# Substitutions in a nanobody against FeoA

The target was ferrous iron uptake protein FeoA from Eubacteriales.

Target sequence: MRSPLSMVNRGRQVIIHQVEGCRKTKRHLEEMGFLPGTIVAVCQTSGGPMVVEVRGSKVMLGKSLAENIKVIHCCEREVGR

Starting nanobody sequence, numbered sequentially rather than by an antibody scheme: QVQLQESGGGLVQAGGSLRLSCAASGTILSLYYVGWYRQAPGKQREWVAGILSNGKKVYADFVKGRFTISRDNAKNTVFLQMNSLKPEDTAVYYCNRQSPSSSGGDAPWGKGTQVTVSS

The predicted pose of the binder on its target:
Amino acid sequence: MRSPLSMVNRGRQVIIHQVEGCRKTKRHLEEMGFLPGTIVAVCQTSGGPMVVEVRGSKVMLGKSLAENIKVIHCCEREVGR
Amino acid sequence: QVQLQESGGGLVQAGGSLRLSCAASGTILSLYYVGWYRQAPGKQREWVAGILSNGKKVYADFVKGRFTISRDNAKNTVFLQMNSLKPEDTAVYYCNRQSPSSSGGDAPWGKGTQVTVSS
Repeated sequence: MRSPLSMVNRGRQVIIHQVEGCRKTKRHLEEMGFLPGTIVAVCQTSGGPMVVEVRGSKVMLGKSLAENIKVIHCCEREVGR
Repeated sequence: QVQLQESGGGLVQAGGSLRLSCAASGTILSLYYVGWYRQAPGKQREWVAGILSNGKKVYADFVKGRFTISRDNAKNTVFLQMNSLKPEDTAVYYCNRQSPSSSGGDAPWGKGTQVTVSS
């Protein structure tokens, strides 16, 4: 159920479950809008960095930052629809 | 004009239950992700639970099955049933409607509803 944001495919929406990492990394991600309970849309992936939309802003995340964000998938596929 | 109004808080002894309501006007809650949050004095606002437009429910780890989020579409209202309450659950509880995509897509925060759990 929970996975890193870095593993989420383009076109999906997810809920941030928790942000991991050292205090500096967590503060950095939180300042960009990545807080538990926030809905995020994945706009583009390029094998490393990804572009996501959060709080109405598009944010480019490097792979390492995206790996620190654990998410819950919002897909209708959770029960087959 | 989108407005959210929380209600159902109160004073309850540890182990007790409360049911919070989040009623909306100017928006249809079933089209959005709706979350419950709480804030105790001197602390940052903390996510509690959410319900997606498709009805999927998600919870913060500390909930551990004690709270249940639900939605009544006919009443345009989202609920938080809180059971087995503990003193650390004392906080003002808020609901929020969210969308990731548009600037200003989130609804304004309401006034919240106070939950106080005595030991």

Every structure and change in binding described here was predicted, not measured.

## Variant 1

The first variant combined p.Leu52Arg, p.Ser99Thr and p.Ser103Arg. In the starting nanobody, Leu52 of CDR2 rested against target Cys74. In CDR3, Ser99 grazed target Ile39 and Ser103 had no steady partner.

Predicted binding went down sharply. No reliable pose emerged, so the cause was uncertain, although a charged arginine may have been a poor replacement for leucine in a nonpolar contact. The starting design remained the incumbent.

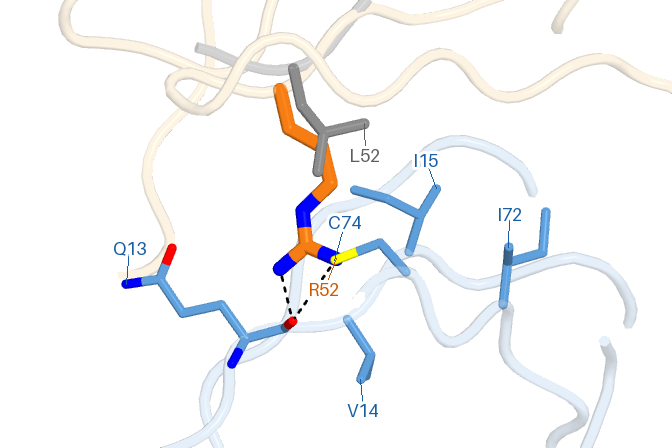
The p.Leu52Arg site, with the old side chain in gray, the new one in orange and target residues, including Ile15, Ile72 and Cys74, in blue. The close-ups each come from a single predicted structure, whose polar contacts are dashed; the description keeps to bonds found in a majority of the models.

## Variant 2

Next came p.Leu52Ile, p.Gln98Glu and p.Ser99Tyr. Binder Leu52 met target Cys74, Ser99 brushed target Ile39, and Gln98 in CDR3 hydrogen-bonded to the target backbone at Gly37 and Ile39.

The outcome was a large loss of predicted binding, and the variant could not be placed with confidence. Glutamate lacks the amide hydrogens that glutamine can donate to backbone carbonyls, which offered one possible explanation.

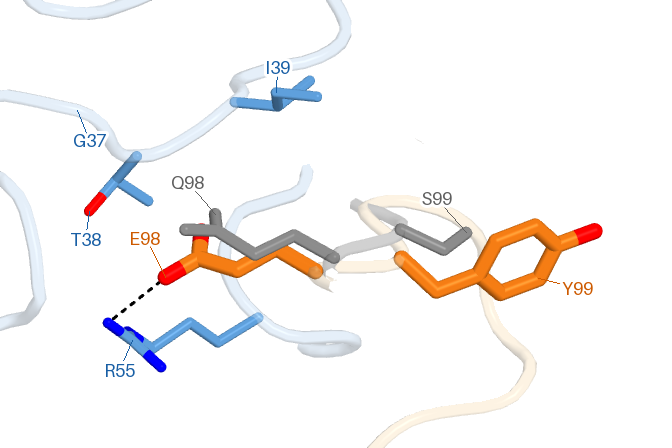
Substitutions p.Gln98Glu and p.Ser99Tyr with target Gly37, Thr38 and Ile39.

## Variant 3

This variant carried p.Lys56Asn, p.Pro100Trp and p.Asp106Trp. Lys56 in CDR2 hydrogen-bonded to the backbone of target His73. In CDR3, Pro100 lay against target Ile39, Val40, Ala41 and Glu53 and shared a backbone hydrogen bond with target Gly56, while Asp106 formed a salt bridge with target Arg55.

Predicted affinity fell steeply, and no trustworthy pose remained. Tryptophan may have been too bulky for the proline's site, but all three substitutions altered contact residues.

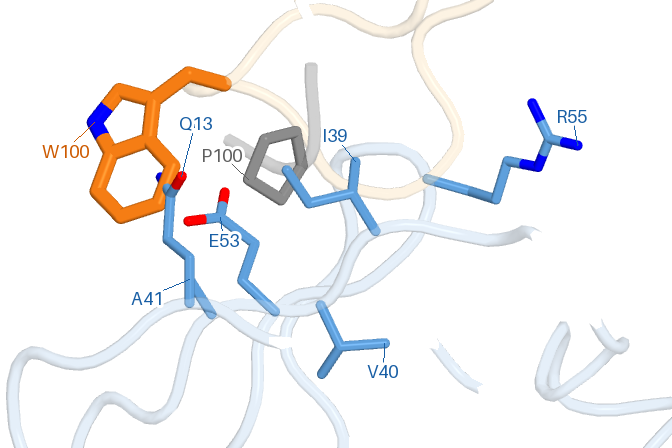
Substitution p.Pro100Trp with target Ile39, Val40, Ala41 and Glu53, the variant overlaid on the earlier design's pose.

## Variant 4

Two CDR2 neighbors changed through p.Leu52Ile and p.Ser53Tyr. Binder Leu52 touched target Cys74, whereas Ser53 had no lasting contact.

The verdict was improved predicted binding. Ile52 kept target Cys74 and also reached target Ile15, and Tyr53 settled against target Val79. The added nonpolar contact probably helped, though neither substitution was tested alone. Both were carried forward in the new incumbent.

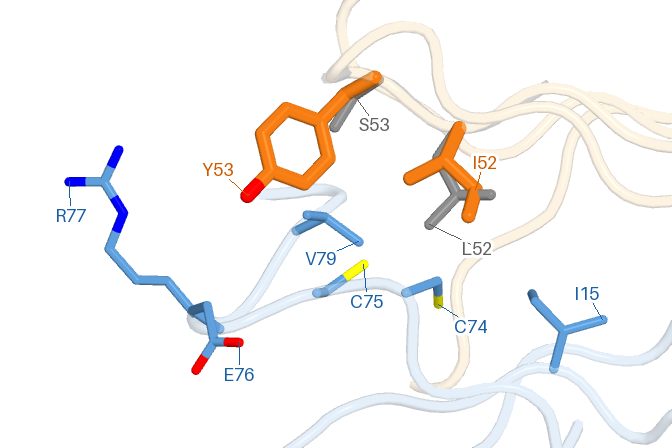
Substitutions p.Leu52Ile and p.Ser53Tyr with target Ile15, Cys74 and Val79.

## Variant 5

Here p.Leu31Ile accompanied p.Pro100Gly. Leu31 in CDR1 skimmed target Val79, and Pro100 covered the target strand from Ile39 to Ala41 while bonding to target Gly56.

Set against the incumbent, predicted affinity came out behind. Ile31 had no steady partner, and Gly100 only grazed target Gln13 and Ile39. Binder Ser102 gained hydrogen bonding to target Glu53, apparently too little to offset the loss of proline's packing and rigidity.

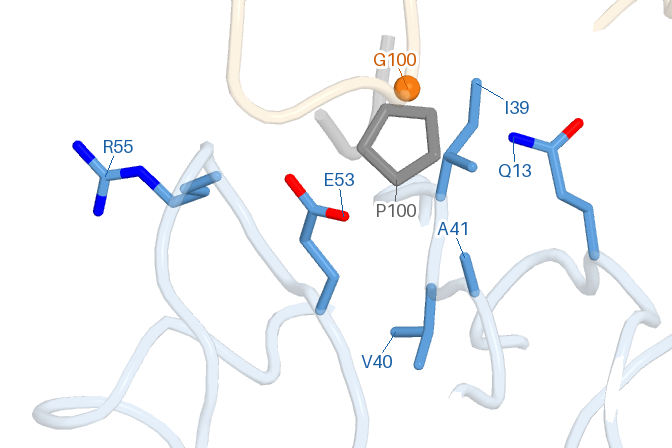
Substitution p.Pro100Gly with target Gln13, Ile39, Val40 and Ala41.

## Variant 6

CDR3 received p.Ser99Asp, p.Ser102Thr and p.Asp106Asn. Binder Ser99 brushed target Ile39, Ser102 leaned on target Gly56, and Asp106 paired with target Arg55.

Modelled binding went down markedly. Asp99 still brushed target Ile39, Thr102 scarcely reached target Glu53 and Arg55, and Asn106 made no stable contact. Binder Tyr59 also lost its backbone hydrogen bond to target His17. Placing a charge beside a nonpolar isoleucine may have been costly, but the effects could not be separated.

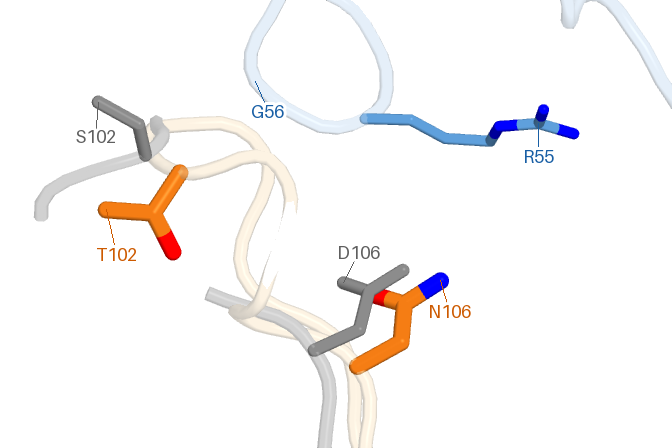
Substitutions p.Ser102Thr and p.Asp106Asn with target Arg55 and Gly56.

## Variant 7

The substitutions were p.Tyr33Trp, p.Tyr53Val and p.Pro100Lys. Tyr33 in CDR1 lay across target Ile15, Gly37 and Ile39 and hydrogen-bonded to that glycine's backbone. Binder Tyr53 met target Val79, and Pro100 held the target strand around Val40.

The outcome was a heavy loss of computed binding. Trp33 kept the hydrogen bond but lost target Ile39, Val53 had no steady contact, and Lys100 packed only against target Gln13. Giving up nonpolar contact with the strand was a likely cause.

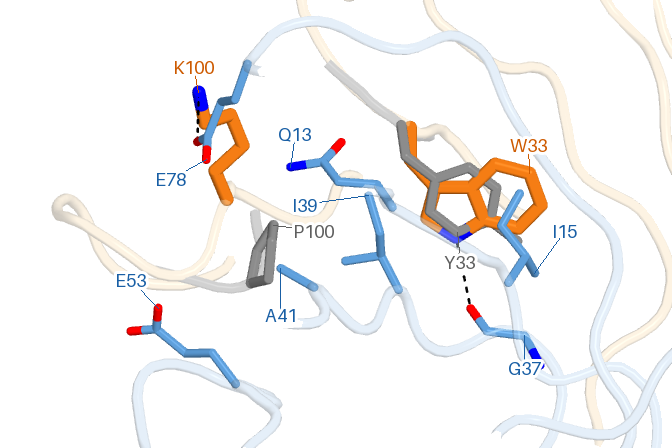
Substitutions p.Pro100Lys and p.Tyr33Trp with target Gln13, Ile15, Gly37 and Ile39.

## Variant 8

This variant joined p.Leu31Tyr, p.Tyr33Phe and p.Tyr53Arg. Binder Leu31 lightly touched target Val79, against which Tyr53 packed, and Tyr33 engaged target Ile15, Gly37 and Ile39.

Predicted affinity stood near parity, and the incumbent stayed. Tyr31 and Arg53 found no steady partners, Phe33 retained only target Ile15, and framework Tyr37 gained packing against target Gly37. The hydroxyl of binder Tyr33 and the ring of Tyr53 therefore seemed dispensable, at least in this combination.

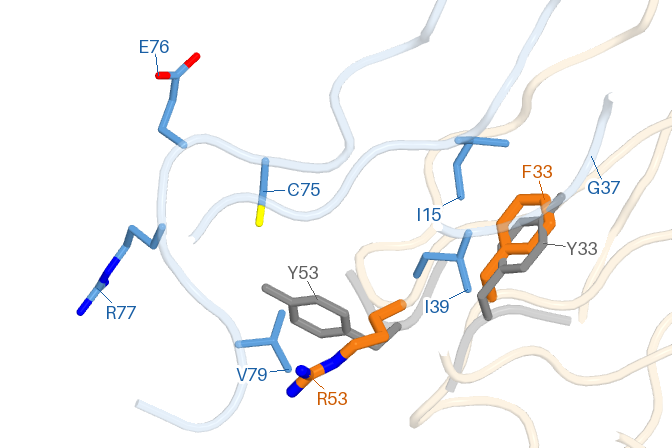
Substitutions p.Tyr33Phe and p.Tyr53Arg with target Ile15, Gly37, Ile39 and Val79.

## Variant 9

The next set was p.Asn54Ile, p.Gln98Thr and p.Pro100Ile. Asn54 in CDR2 hydrogen-bonded to the target backbone at Cys74, as Gln98 did at target Gly37 and Ile39. Binder Gln98 and Pro100 both packed against that isoleucine, with the proline extending to target Ala41.

The verdict was greatly reduced predicted binding, without a dependable pose. Isoleucine has no side-chain hydrogen-bonding group and threonine is shorter than glutamine, so lost backbone bonds may have compounded the removal of proline.

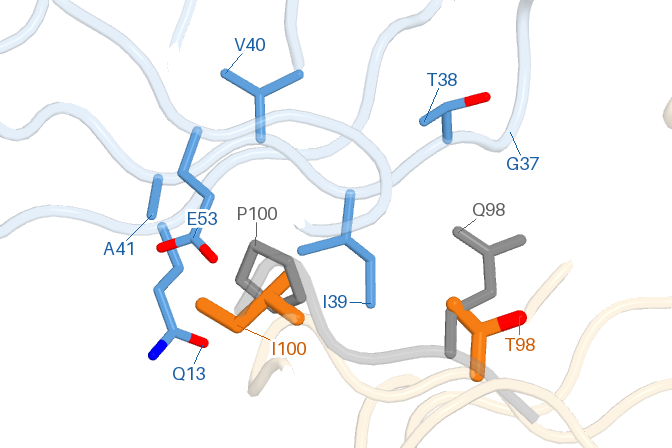
Substitutions p.Pro100Ile and p.Gln98Thr with the target strand from Gly37 to Ala41.

## Variant 10

All three CDRs changed, through p.Tyr33Leu, p.Ile52Asn and p.Pro100Ala. Binder Tyr33 covered target Ile15, Gly37 and Ile39, Ile52 spanned target Ile15 and Cys74, and Pro100 lay along target Ile39 to Ala41.

Computed affinity came out far behind the incumbent's. The pose was too uncertain to reveal new contacts. Each substitution removed nonpolar surface, which plausibly left too little to cover the target's isoleucines.

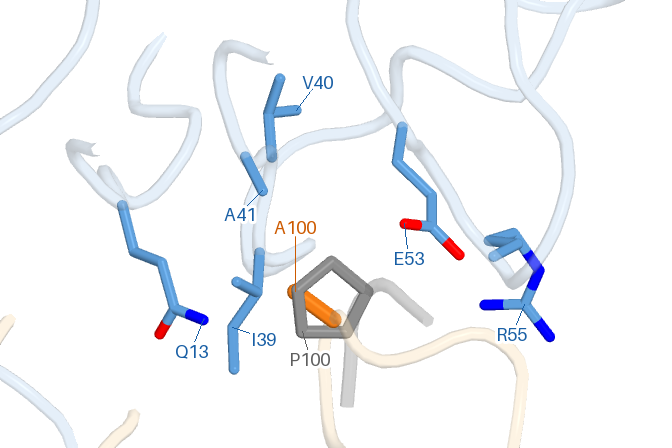
Substitution p.Pro100Ala with target Ile39, Val40 and Ala41.

## Variant 11

This variant introduced p.Tyr32Phe, p.Ile52Gln and p.Asp106Thr. Tyr32 in CDR1 had no steady contact, Ile52 rested on target Ile15 and Cys74, and Asp106 bridged to target Arg55.

Predicted binding went down a long way. Gln52 kept target Cys74 but traded target Ile15 for a hydrogen bond to target Gln13, while Phe32 and Thr106 lacked stable partners. Binder Val58 picked up target Ile15, and Lys56 lost its bond to target His73. A polar residue at binder position 52 may have unsettled CDR2.

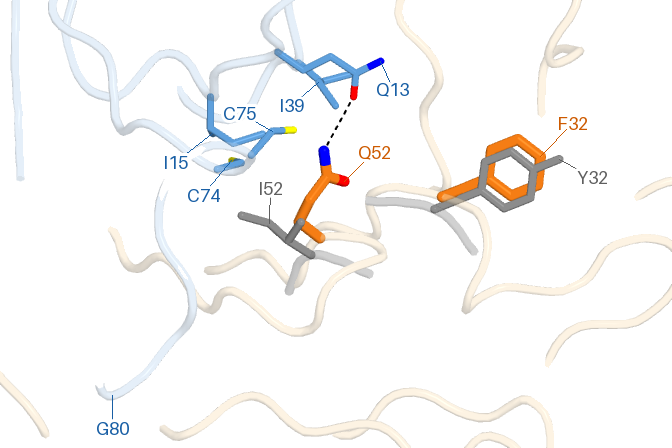
Substitutions p.Ile52Gln and p.Tyr32Phe with target Gln13, Ile15 and Cys74.

## Variant 12

Next were p.Leu31Lys, p.Gly104Asp and p.Asp106Ile. Binder Leu31 grazed target Val79, Gly104 in CDR3 had no regular partner, and Asp106 made the salt bridge to target Arg55.

The outcome was a gain in predicted binding. The contacts did not explain it: none of the new residues touched the target steadily, and binder Tyr59 lost its bond to target His17. The salt bridge was evidently not essential. All three substitutions passed into the new incumbent.

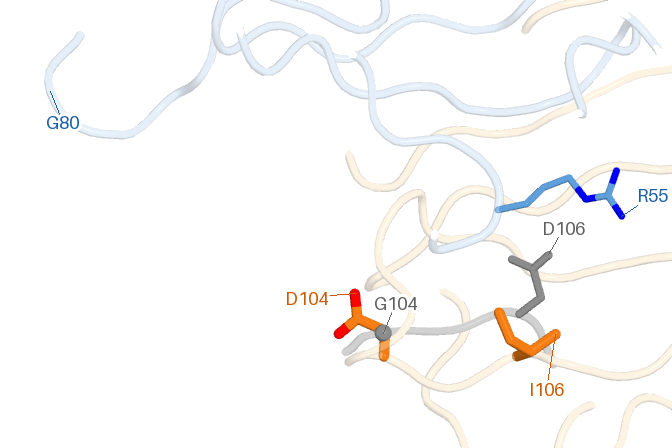
Substitutions p.Asp106Ile and p.Gly104Asp with target Arg55 and Gly80.

## Variant 13

This variant combined p.Ile52Val, p.Val58Ile and p.Ser102Tyr. In CDR2, Ile52 met target Ile15 and Cys74, and Val58 met target Ile72. Binder Ser102 sat against target Gly56.

Predicted affinity suffered a large loss, and the pose shifted. Val52 lost steady contact, Ile58 kept target Ile72, and Tyr102 lay against target Ala41, Cys43 and Glu53. Despite new packing by binder Tyr53 and Gln98, binder Tyr33, Asn54 and Lys56 lost their bonds to the target backbone. The larger tyrosine and smaller valine may together have tilted the nanobody.

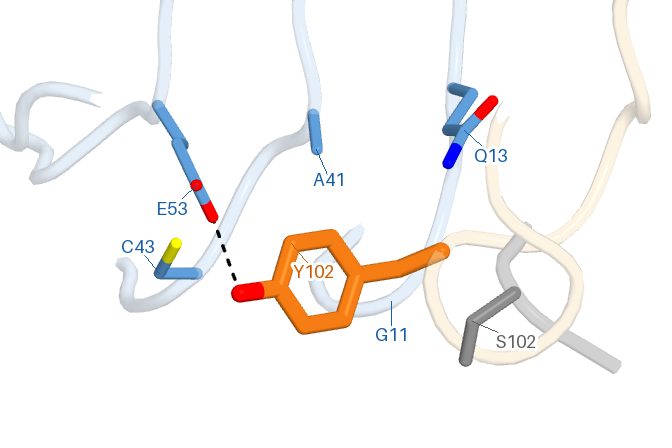
Substitution p.Ser102Tyr with target Ala41, Cys43 and Glu53, the old binder overlaid on the new pose.

## Variant 14

The substitutions were p.Tyr33Leu, p.Ser99Tyr and p.Ser101Asn. Binder Tyr33 bonded to target Gly37 and covered target Ile15 and Ile39. In CDR3, Ser99 skimmed target Ile39, and Ser101 skimmed target Glu53 and Gly56.

The verdict was much weaker modelled binding. Leu33 kept both isoleucines but lost target Gly37, and Tyr99 added no contact. Asn101 met target Glu53 and Ile106 met target Arg55, yet Pro100 slipped off target Val40, Ala41 and Glu53. Changing the proline's neighbors may have dislodged it, adding to the loss of the ring at binder position 33.

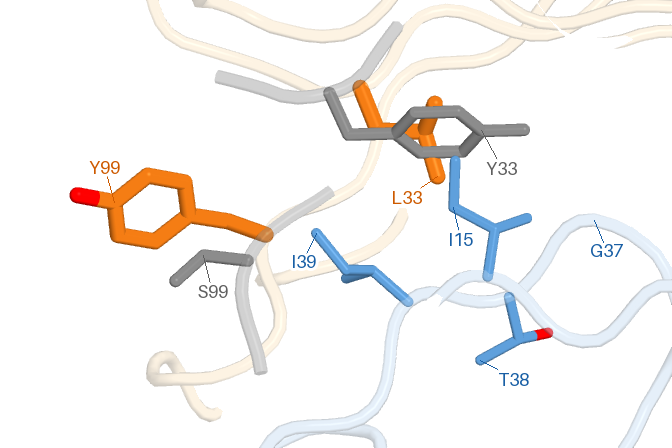
Substitutions p.Tyr33Leu and p.Ser99Tyr with target Ile15, Gly37 and Ile39.

## Variant 15

Two arginines entered CDR3 as p.Pro100Arg and p.Ser102Arg. Binder Pro100 touched target Ile39, Val40, Ala41 and Glu53 and bonded to target Gly56, on which Ser102 rested.

Against the incumbent, predicted affinity came out far behind, with no credible pose. Target Glu53 might seem to invite a positive charge, but long, flexible arginines probably could not reproduce the loop's compact fit.

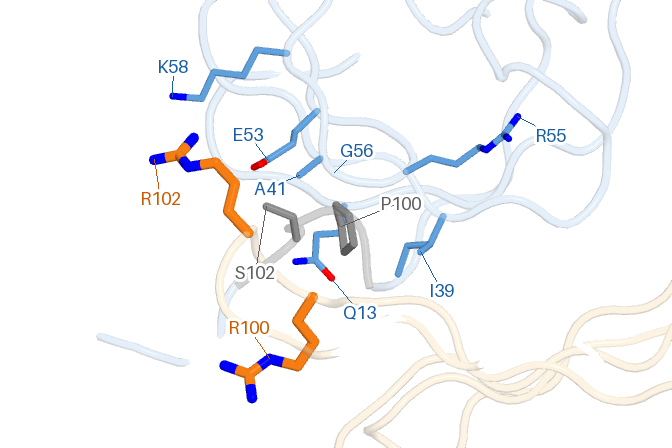
Substitutions p.Pro100Arg and p.Ser102Arg with target Ile39, Glu53, Arg55 and Gly56, the variant overlaid on the earlier design's pose.

## Variant 16

Two alanines entered CDR3 as p.Ser103Ala and p.Gly105Ala. Neither original residue had a steady target contact.

Predicted binding stayed about where it was. Ala103 remained free, and Ala105 just reached target Arg55 and Gly56, presumably too lightly to matter. The incumbent was retained.

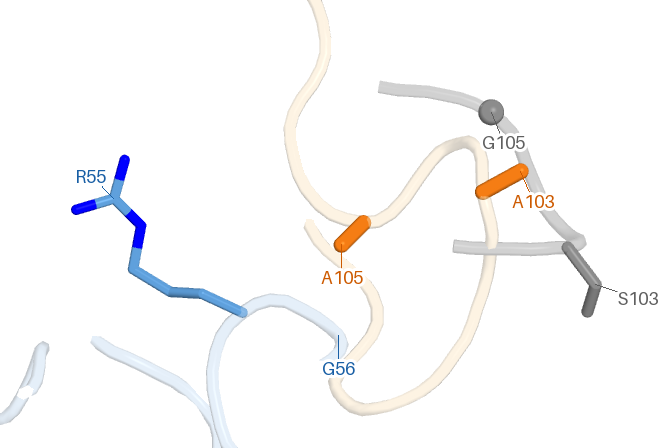
Substitutions p.Gly105Ala and p.Ser103Ala with target Arg55 and Gly56, the old binder overlaid on the new pose.

## Variant 17

This variant carried p.Lys57Ile, p.Ser102Gly and p.Gly105Ala. Lys57 in CDR2 and Gly105 in CDR3 lacked steady partners, while Ser102 leaned on target Gly56.

The outcome was a gain in computed binding. Ile57 made no stable contact, and Gly102 grazed target Glu53 and Gly56. Ala105 and Ile106 now packed against target Arg55, Ser101 took over target Glu53 from Pro100, and Tyr59 regained its bond to target His17. Since p.Gly105Ala had brought no gain in the previous variant, glycine at binder position 102 may have let the loop settle, though Ile57 could also have contributed. All three substitutions joined the incumbent.

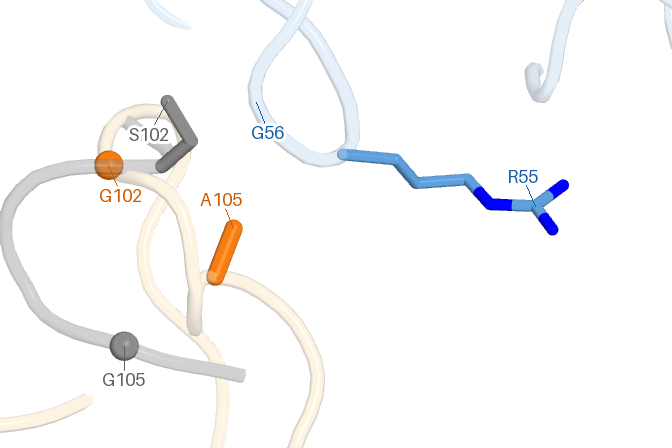
Substitutions p.Ser102Gly and p.Gly105Ala with target Arg55 and Gly56.

## Variant 18

Here p.Gln98Ser was paired with p.Ser101His. Binder Gln98 hydrogen-bonded to the target backbone at Gly37 and Ile39, and Ser101 touched target Glu53.

Predicted affinity dropped steeply. His101 kept target Glu53, but Ser98 merely brushed target Ile39. Framework Trp47 moved from target His17 to Ile15 and Ile72, binder Val58 gained target Ile15, and binder Asn54 and Lys56 lost their bonds to the target backbone. Serine was probably too short to replace glutamine as an anchor.

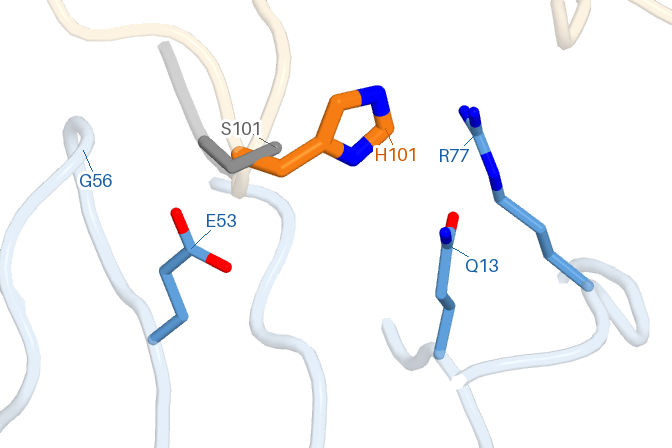
Substitution p.Ser101His with target Gln13, Glu53 and Gly56.

## Variant 19

Adjacent CDR3 residues changed through p.Pro100Glu and p.Ser101Arg. Binder Pro100 covered target Ile39 to Ala41 and bonded to target Gly56, while Ser101 met target Glu53.

The verdict was sharply reduced predicted binding. Glu100 made a backbone hydrogen bond to target Gln13, which Arg101 only grazed. Binder Tyr53 lost its own bond to that glutamine, and Ala105 left target Arg55. The charged pair seemed to have drawn CDR3 away from its site.

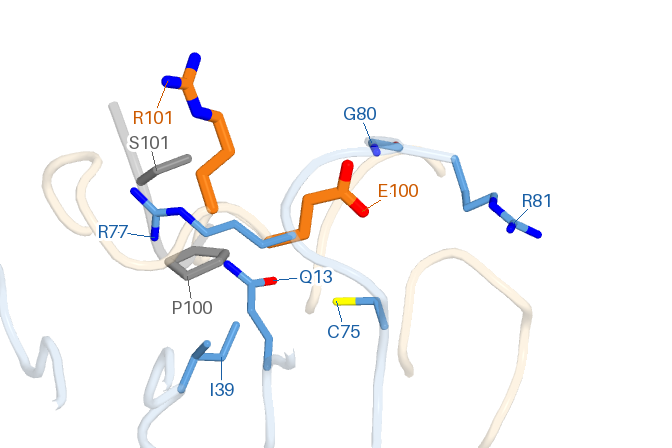
Substitutions p.Pro100Glu and p.Ser101Arg with target Gln13 and Ile39, the old binder overlaid on the new pose.

## The resulting design

The best design was variant 17, which carried p.Leu31Lys, p.Leu52Ile, p.Ser53Tyr, p.Lys57Ile, p.Ser102Gly, p.Gly104Asp, p.Gly105Ala and p.Asp106Ile. Its predicted binding was far better than that of the starting nanobody, and its interface was modelled with confidence.

Final sequence: QVQLQESGGGLVQAGGSLRLSCAASGTILSKYYVGWYRQAPGKQREWVAGIIYNGKIVYADFVKGRFTISRDNAKNTVFLQMNSLKPEDTAVYYCNRQSPSGSDAIAPWGKGTQVTVSS

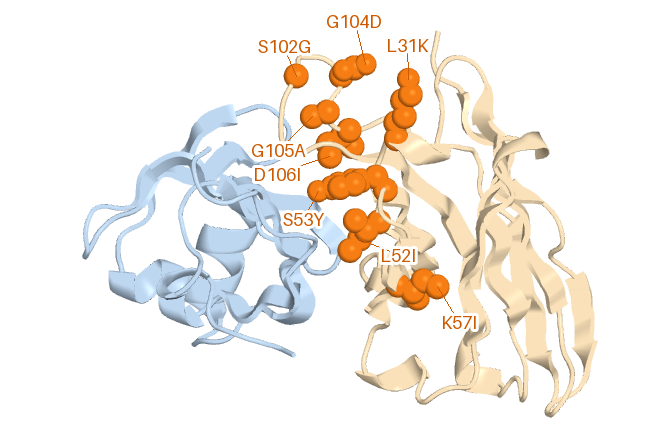
The whole final complex, with the target in pale blue, the binder in pale orange and side chains that differ from the start as orange spheres.

## What the predictions favored against FeoA

The predictions favored nonpolar cover for target Ile15 and Ile39, surrounded by hydrogen bonds to the target backbone. In CDR3, that meant keeping the amide of Gln98 and the compact ring of Pro100. Every variant that replaced either fared worse, although always alongside other substitutions. Binder position 33 appeared to suit tyrosine or phenylalanine, and position 52 did best with isoleucine.

Binder Asn54, Lys56 and Tyr59 supplied further hydrogen bonds, and Val58 covered target Ile72. Tyr53 ended up bonded to target Gln13 but seemed replaceable. The framework was never varied, yet it took part: Tyr37 and Trp47 met target Gly37, and Asp61 paired with target Arg2.

Farther along CDR3, the predictions favored small residues at positions 101 and 102 and accepted nonpolar Ala105 and Ile106 against target Arg55 in place of a salt bridge. They argued against polar or charged residues at binder position 52, leucine at 33, larger side chains at 99, 101 or 102, and any change that won a new contact by giving up the hold of Gln98 and Pro100 on the target strand.